User: The target is a DUF3775 domain-containing protein from Phyllobacteriaceae.

Target sequence: MANPPIDQAGTDFGGLTVALEKVCFIIFKARSFDAKYPAPVRDPASNPTDDGDLSVLADYPDDPEWAEMTSLISALNVDEQADLIALMWLGRGEYTAEDWDTVREEAARSRNEQTARYLCGTPLLADHLSNGLSELDLSCEEYELAHL

Starting binder sequence: MSELERRFERLIEKLESDDGDFDSAFRRARNFFRYFLSEASKDPDFEDSRDYFEALVDKYADKIYFADSKEEFLDVLRDYFEDFIEEYEKARQ

Backbone model:
Amino acid sequence: MANPPIDQAGTDFGGLTVALEKVCFIIFKARSFDAKYPAPVRDPASNPTDDGDLSVLADYPDDPEWAEMTSLISALNVDEQADLIALMWLGRGEYTAEDWDTVREEAARSRNEQTARYLCGTPLLADHLSNGLSELDLSCEEYELAHL
Amino acid sequence: MSELERRFERLIEKLESDDGDFDSAFRRARNFFRYFLSEASKDPDFEDSRDYFEALVDKYADKIYFADSKEEFLDVLRDYFEDFIEEYEKARQ
Repeated sequence: MANPPIDQAGTDFGGLTVALEKVCFIIFKARSFDAKYPAPVRDPASNPTDDGDLSVLADYPDDPEWAEMTSLISALNVDEQADLIALMWLGRGEYTAEDWDTVREEAARSRNEQTARYLCGTPLLADHLSNGLSELDLSCEEYELAHL
Repeated sequence: MSELERRFERLIEKLESDDGDFDSAFRRARNFFRYFLSEASKDPDFEDSRDYFEALVDKYADKIYFADSKEEFLDVLRDYFEDFIEEYEKARQ
């Protein structure tokens, strides 16, 4: 029997309100954003003798992945946003799938008008969401195959 | 002191001189945390302490989210580095 146990994963409660495809889109965009900016690239205004660690401070305010990610999250309803927070907390390893109903309730209480900023500002967002899905016996494998 | 401490101080000086907006500060902080995590991952013993370093990032990223001023923002990053360098240097003793 695949899955988290029924009473732990909230399958009797409908599991995730947010569509899996939306979660996977966010993971994809966060990884694409992260791949562009942690790299040891020189500051565009710099010459080769400048220290590469200055690139860590570079800012690209018009980045389309950042904008798409924040826009999608901001357009979600409150239950969907709470699901994202809960998935992220589950993926941090502080909880298990047995805790899912509790994590969802706590996430719902924490959700506010700044939730998109909170999620997008989390440095390990993609890993945490991916790990959270895995704890619920879900994955983005089907999404990734459709978007090769 | 150490090369990593010097890099930290240079990054902090650049952040102090930056007058960017709120979203810019969060994007820079996100990259700042990822940079030091990447530096820790170069240690052959990193896998023994990966969970600690990743939890450290999550802890201080949450604190950054609630910072109310540039001074508090920078103080959170300094506190992060104190915990980071303490753990990082254990592997080198």

All structures and binding effects discussed here are computed, not measured.

What happens with Arg27 to Lys and Phe33 to Tyr, both in the binder's second helix?

Model: Predicted binding is much weaker. Arg27 lies against target Phe33, Pro61 and Trp66 and forms a salt bridge with Asp59. Lysine keeps only Trp66 of these, adding a hydrogen bond to the target's Tyr60 backbone. Binder Tyr33 still meets target Pro123. Losing arginine's broad, flat tip may matter, but either substitution could be responsible.

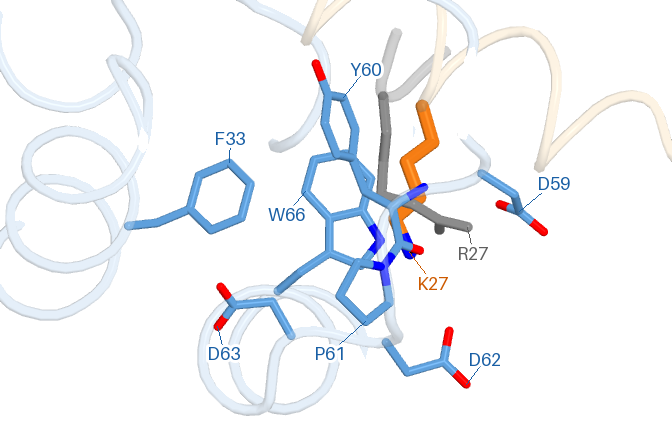
Arg27 to Lys near target Asp59, Tyr60 and Trp66, with the old side chain gray, the new one orange and target residues blue. Only one of the repeated predictions is pictured each time, with dashes for its possible hydrogen bonds; the text follows the consensus of the predictions, so the two can differ.

User: What about Phe22 to Trp and Arg28 to Asn in helix 2, with Ala61 to His and Tyr65 to Phe in helix 3?

Model: This variant comes out ahead in the prediction and becomes the working design, with all four substitutions. Ala61 touches only target Pro123, whereas histidine fits along Tyr118, Gly121, Thr122 and Pro123, hydrogen bonding to Thr122 and the Tyr118 and Gly121 backbones. Binder Phe65 keeps target Gln114 and Tyr118. As the binder shifts, Trp22 only grazes target Arg117, and Asn28 gives up target Leu57 and Asp59. His61 is a plausible source of the gain, though it is not isolated.

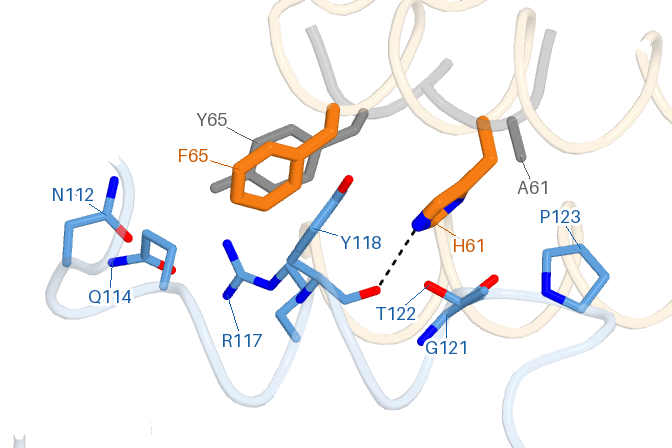
Ala61 to His and Tyr65 to Phe beside target Gln114, Tyr118, Gly121 and Thr122.

User: How about Arg10 to Met in helix 1, with Arg27 to Phe, Arg30 to His and Lys42 to Trp in helix 2?

Model: The variant falls far behind in the prediction, with no reliable placement on the target. It removes the salt bridges from binder Arg10 to target Asp53 and from Arg30 to target Asp34. Binder Arg27 normally meets target Asp63 and Trp66, while Lys42 has no stable partner. Less positive charge may suit this acidic surface poorly.

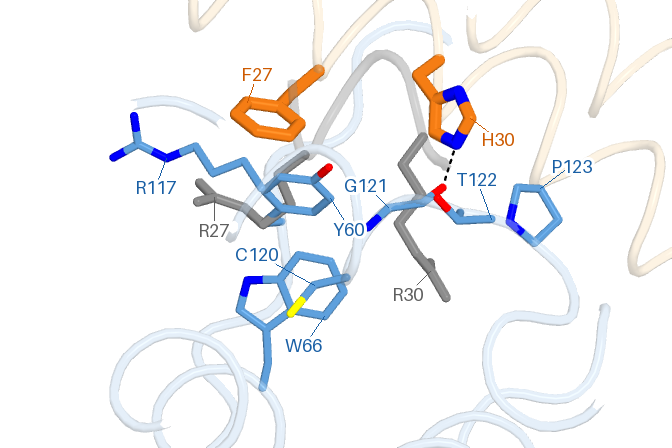
Arg27 to Phe and Arg30 to His near target Trp66, Gly121 and Pro123.

User: And Arg30 to His with only Trp22 to Tyr?

Model: The pair is computed to be strongly unfavorable, and the binding position is again uncertain. Binder Trp22 hardly reaches target Arg117, but Arg30 spans target Phe33, Gly121 and Pro123 while pairing with Asp34. Shorter, mostly neutral histidine is the likelier culprit, since it appears in both variants.

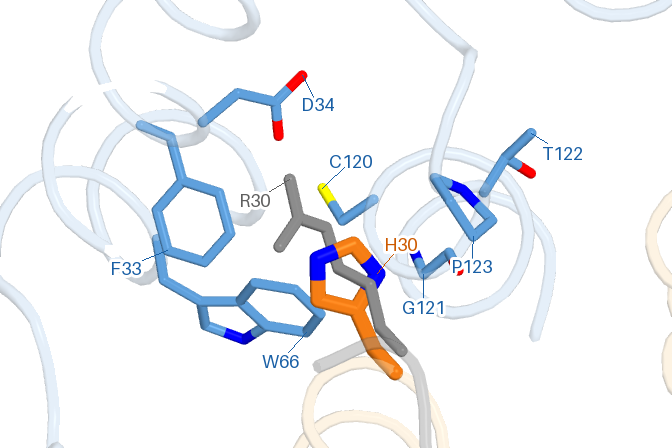
Arg30 to His among target Phe33, Asp34, Gly121 and Pro123.

User: What do Lys14 to Arg in helix 1 and Trp22 to Lys, Asp23 to Tyr and Arg34 to Phe in helix 2 do?

Model: They leave predicted binding far weaker, with no dependable complex. Salt bridges from binder Asp23 to target Arg117 and from Arg34 to target Asp34 become impossible, and Lys22 might repel Arg117. Binder Lys14 has no lasting contact to lose. The individual effects cannot be separated.

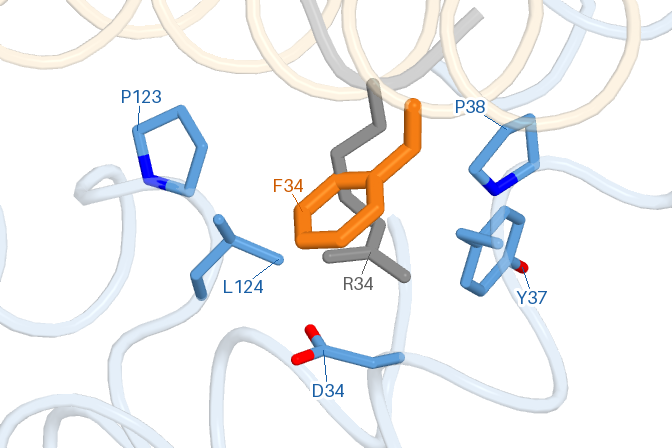
Arg34 to Phe near target Asp34, Tyr37 and Pro123.

User: Suppose the binder takes Asp18 to Asn in a loop, plus Arg30 to Tyr, His61 to Ser and Phe65 to Tyr?

Model: It comes out far behind in the prediction. Small Ser61 loses histidine's hydrogen bonds and only brushes target Tyr118 and Thr122. Binder Tyr30 leaves target Phe33, Asp34 and Pro123 for Arg117 and Tyr118. Tyr65 gains hydrogen bonds to target Thr115 and the Ser110 backbone, apparently too little compensation. Position 18 stays off the interface.

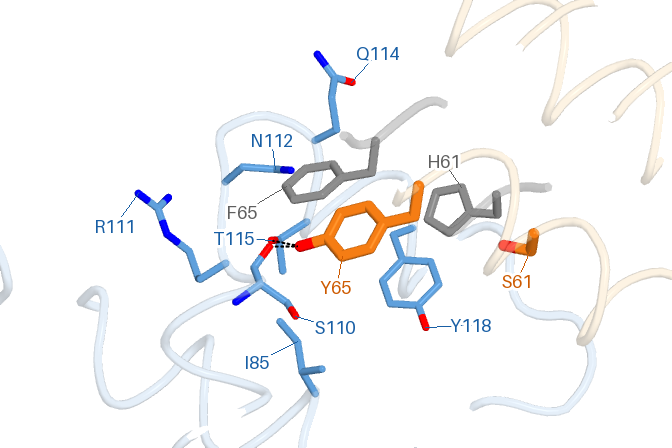
Phe65 to Tyr and His61 to Ser near target Ser110, Thr115 and Tyr118.

User: What about Arg27 to Glu and Leu37 to Met in helix 2, with Asp62 to Val and Phe65 to Gln in helix 3?

Model: These are computed to be highly unfavorable, and the binder finds no convincing position. Glu27 would bring negative charge toward target Asp63. Val62 cannot reproduce aspartate's salt bridge to target Arg92 or hydrogen bond to Tyr118. Gln65 removes a ring from beside target Tyr118, and Met37 alters the contact with target Leu124. Any of these could contribute.

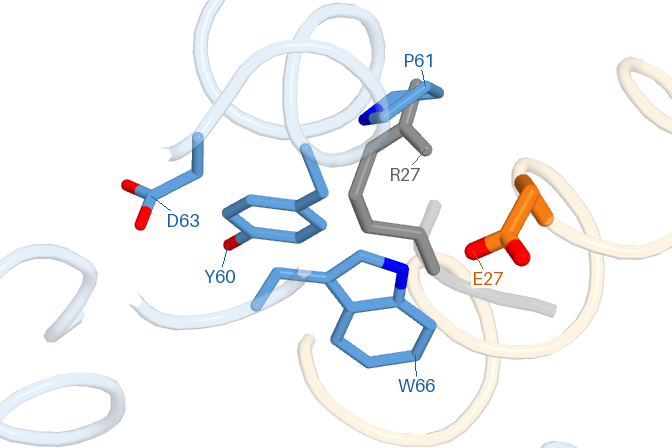
Arg27 to Glu near target Asp63 and Trp66.

User: How does Arg27 to Phe fare alongside Glu54 to Met in helix 3?

Model: Predicted binding is about unchanged, so the working design stays. Phe27 gives up target Asp63 but nestles among Phe33, Tyr37, Tyr60 and Trp66, suggesting this aromatic patch accepts a ring. Met54 touches target Leu124 as glutamate does. The binder shifts, and its Asp58 loses target His128, perhaps offsetting any gain.

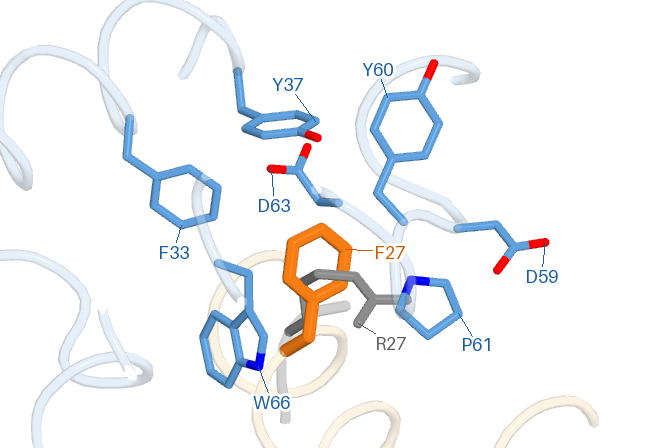
Arg27 to Phe among target Phe33, Tyr37, Tyr60 and Trp66.

User: And Tyr35 to Trp in helix 2 with Glu54 to Tyr?

Model: The prediction puts this roughly level, and neither substitution is kept. The larger Trp35 reaches target Val56, where tyrosine has no stable contact. Meanwhile Tyr54 lets go of target Leu124, and binder Asp58 again loses target His128. The gains and losses may cancel.

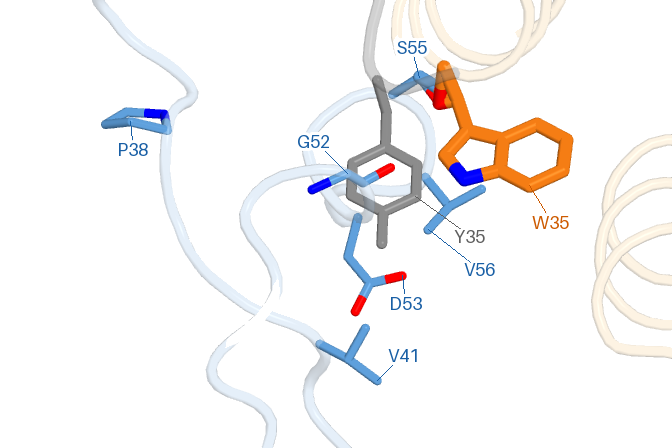
Tyr35 to Trp near target Val56.

User: What if Asp23 to Asn is paired with Arg34 to Lys?

Model: Predicted binding becomes much weaker. Neutral Asn23 hydrogen bonds to target Arg117 but loses the salt bridge and the contact with Trp66. Lys34 still pairs with target Asp34, though without arginine's hydrogen bonds to the Tyr37 and Pro123 backbones. The missing charge at binder position 23 is a reasonable but unproven explanation.

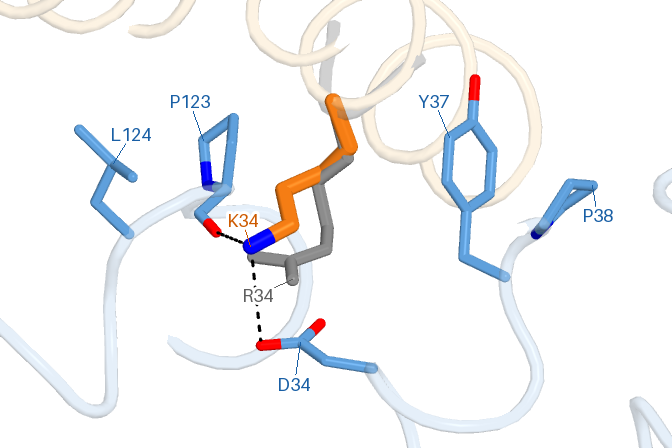
Arg34 to Lys beside target Asp34, Tyr37 and Pro123.

User: What about Leu11 to Ile in helix 1 and Phe32 to Asn in helix 2?

Model: That variant lands far behind in the prediction. Ile11, like leucine, only skims target Leu57, and Asn32 gains target Val56 where phenylalanine has no regular partner. These contacts do not explain the drop. Replacing a large hydrophobic residue with a polar one might disturb the binder's own core.

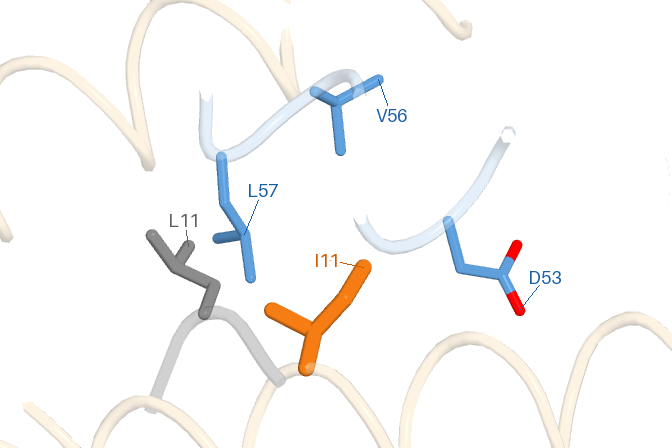
Leu11 to Ile near target Val56 and Leu57.

User: How do the reversions Trp22 to Phe and Phe65 to Tyr fare?

Model: Together they are computed to be unfavorable. Either ring at binder position 22 only grazes target Arg117. Tyr65 keeps target Gln114 and Tyr118 and adds a hydrogen bond to Asn112, but the binder shifts and its His61 loses the bond to the target's Gly121 backbone. At least one of Trp22 and Phe65 therefore seems useful.

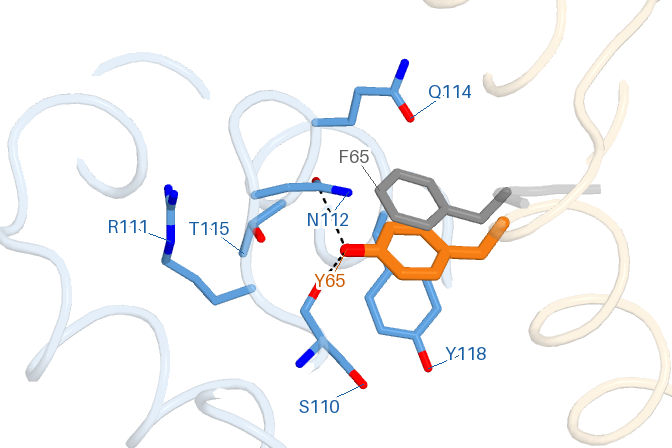
Phe65 to Tyr near target Asn112, Gln114 and Tyr118.

User: What happens with Arg34 to Ala and, in helix 3, Phe46 to Tyr?

Model: Predicted binding is stronger, and both substitutions enter the working design. Ala34 keeps target Pro123 while giving up the Asp34 salt bridge and the backbone hydrogen bonds, so these appear dispensable. Position 46 stays clear of the target. The binder resettles, with Phe26 gaining target Trp66 and Tyr118, and Trp22 gaining Gln114. A smaller residue at 34 may permit this fit, though Tyr46 could also contribute.

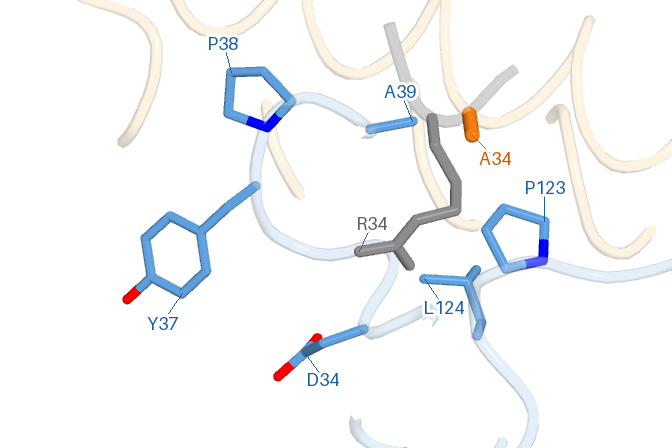
Arg34 to Ala near target Asp34, Tyr37 and Pro123.

User: What about Phe26 to Glu, Phe33 to Tyr and Ser38 to Glu in helix 2, with Arg50 to Ser in helix 3?

Model: The set comes out far behind in the prediction, without a trustworthy binding position. Binder Phe26 sits among target Trp66, Gln114, Arg117 and Tyr118, where burying glutamate would probably be costly. Tyr33 adds a hydroxyl to the ring meeting target Pro123. Binder Ser38 scarcely reaches target Ala39, and Arg50 has no stable contact.

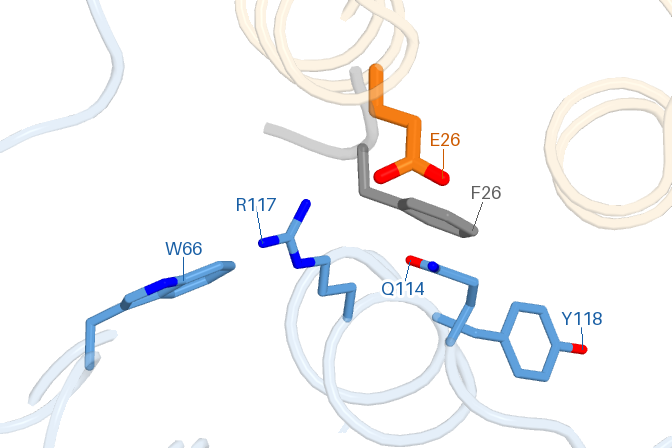
Phe26 to Glu among target Trp66, Gln114, Arg117 and Tyr118.

User: And Phe26 to Leu with Phe33 to Tyr?

Model: Again predicted binding is far weaker, and the placement is unreliable. Leucine is hydrophobic but lacks the flat face that phenylalanine offers target Trp66 and Tyr118. However, every variant carrying binder Tyr33 has fallen far behind, so its hydroxyl is also suspect.

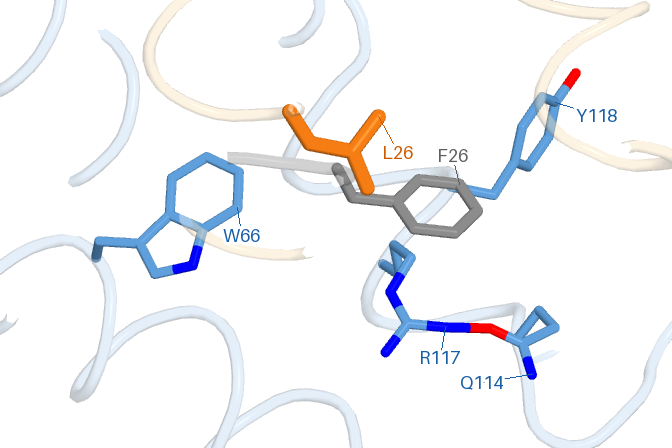
Phe26 to Leu among target Trp66, Gln114, Arg117 and Tyr118.

User: How about Trp22 to Gln, Asp23 to Tyr and Ser41 to Phe in helix 2, plus Glu54 to Leu?

Model: This is computed to be very unfavorable, with no clear docking arrangement. It removes the ring lying against target Gln114 and Arg117, along with the charge that pairs with Arg117. Those losses seem likelier causes than the changes at binder Ser41, which has no firm contact, or Glu54, which meets target Leu124 and has tolerated other replacements.

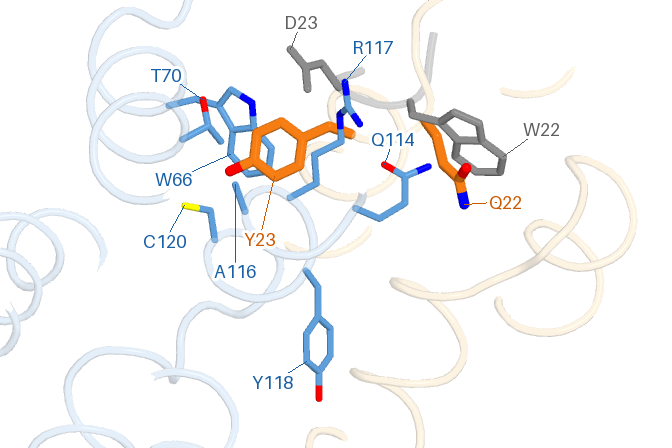
Asp23 to Tyr and Trp22 to Gln, overlaid on the working design's pose, near target Trp66, Gln114 and Arg117.

User: What do Ala29 to Thr and Arg30 to Tyr do in helix 2?

Model: They put the variant far behind in the prediction. Arg30 stretches across target Phe33, Gly121, Thr122 and Pro123, whereas tyrosine retains only Gly121. The binder moves, and its Trp22, Ala34 and Leu37 lose target Arg117, Pro123 and Leu124, respectively. Arg30 has no salt bridge in this working design, so its reach and shape may be what count. Thr29 makes no stable contact but could affect the helix.

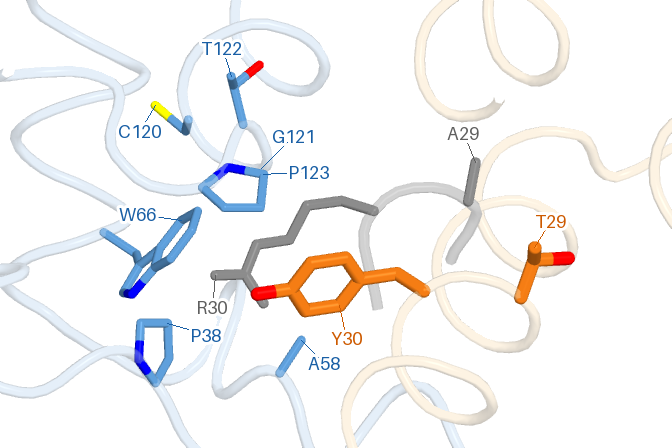
Arg30 to Tyr and Ala29 to Thr near target Gly121, Thr122 and Pro123.

User: Which design is best overall, and what does this target want?

Model: The best carries Phe22 to Trp, Arg28 to Asn, Arg34 to Ala, Phe46 to Tyr, Ala61 to His and Tyr65 to Phe. Its modelled interface is confident, and its predicted binding is much stronger than at the start.

Final sequence: MSELERRFERLIEKLESDDGDWDSAFRNARNFFAYFLSEASKDPDYEDSRDYFEALVDKYHDKIFFADSKEEFLDVLRDYFEDFIEEYEKARQ

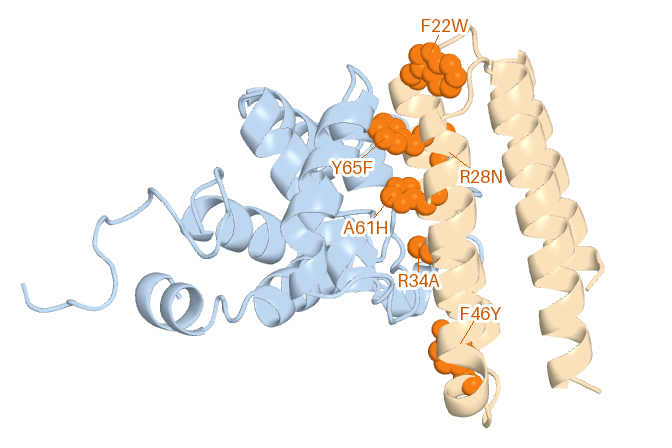
The final complex, with the target pale blue, the binder pale orange and side chains that differ from the start as orange spheres.

The predictions favor binder helices 2 and 3 covering the target from Gln114 to Leu124, though grouped substitutions leave each position's role inferred. Aromatic Trp22, Phe26 and Phe65 suit the surface around target Gln114, Arg117 and Tyr118. Long Arg30 and polar, ring-shaped His61 fit the target's Gly121 loop, with Phe33, small Ala34 and Leu37 against target Pro123 and Leu124. Acidic Asp23 and Asp62 match target Arg117 and Arg92. Binder position 27 accepts arginine or phenylalanine beside target Trp66, and position 54 is fairly tolerant.

The predictions argue against replacing binder Arg30 with a ring, neutralizing Asp23, removing the rings at 22, 26 or 32, putting lysine or glutamate at 27, or adding a hydroxyl at 33 or 65. Overall, they favor a close fit along this loop and its aromatic neighbors over simply adding polar contacts.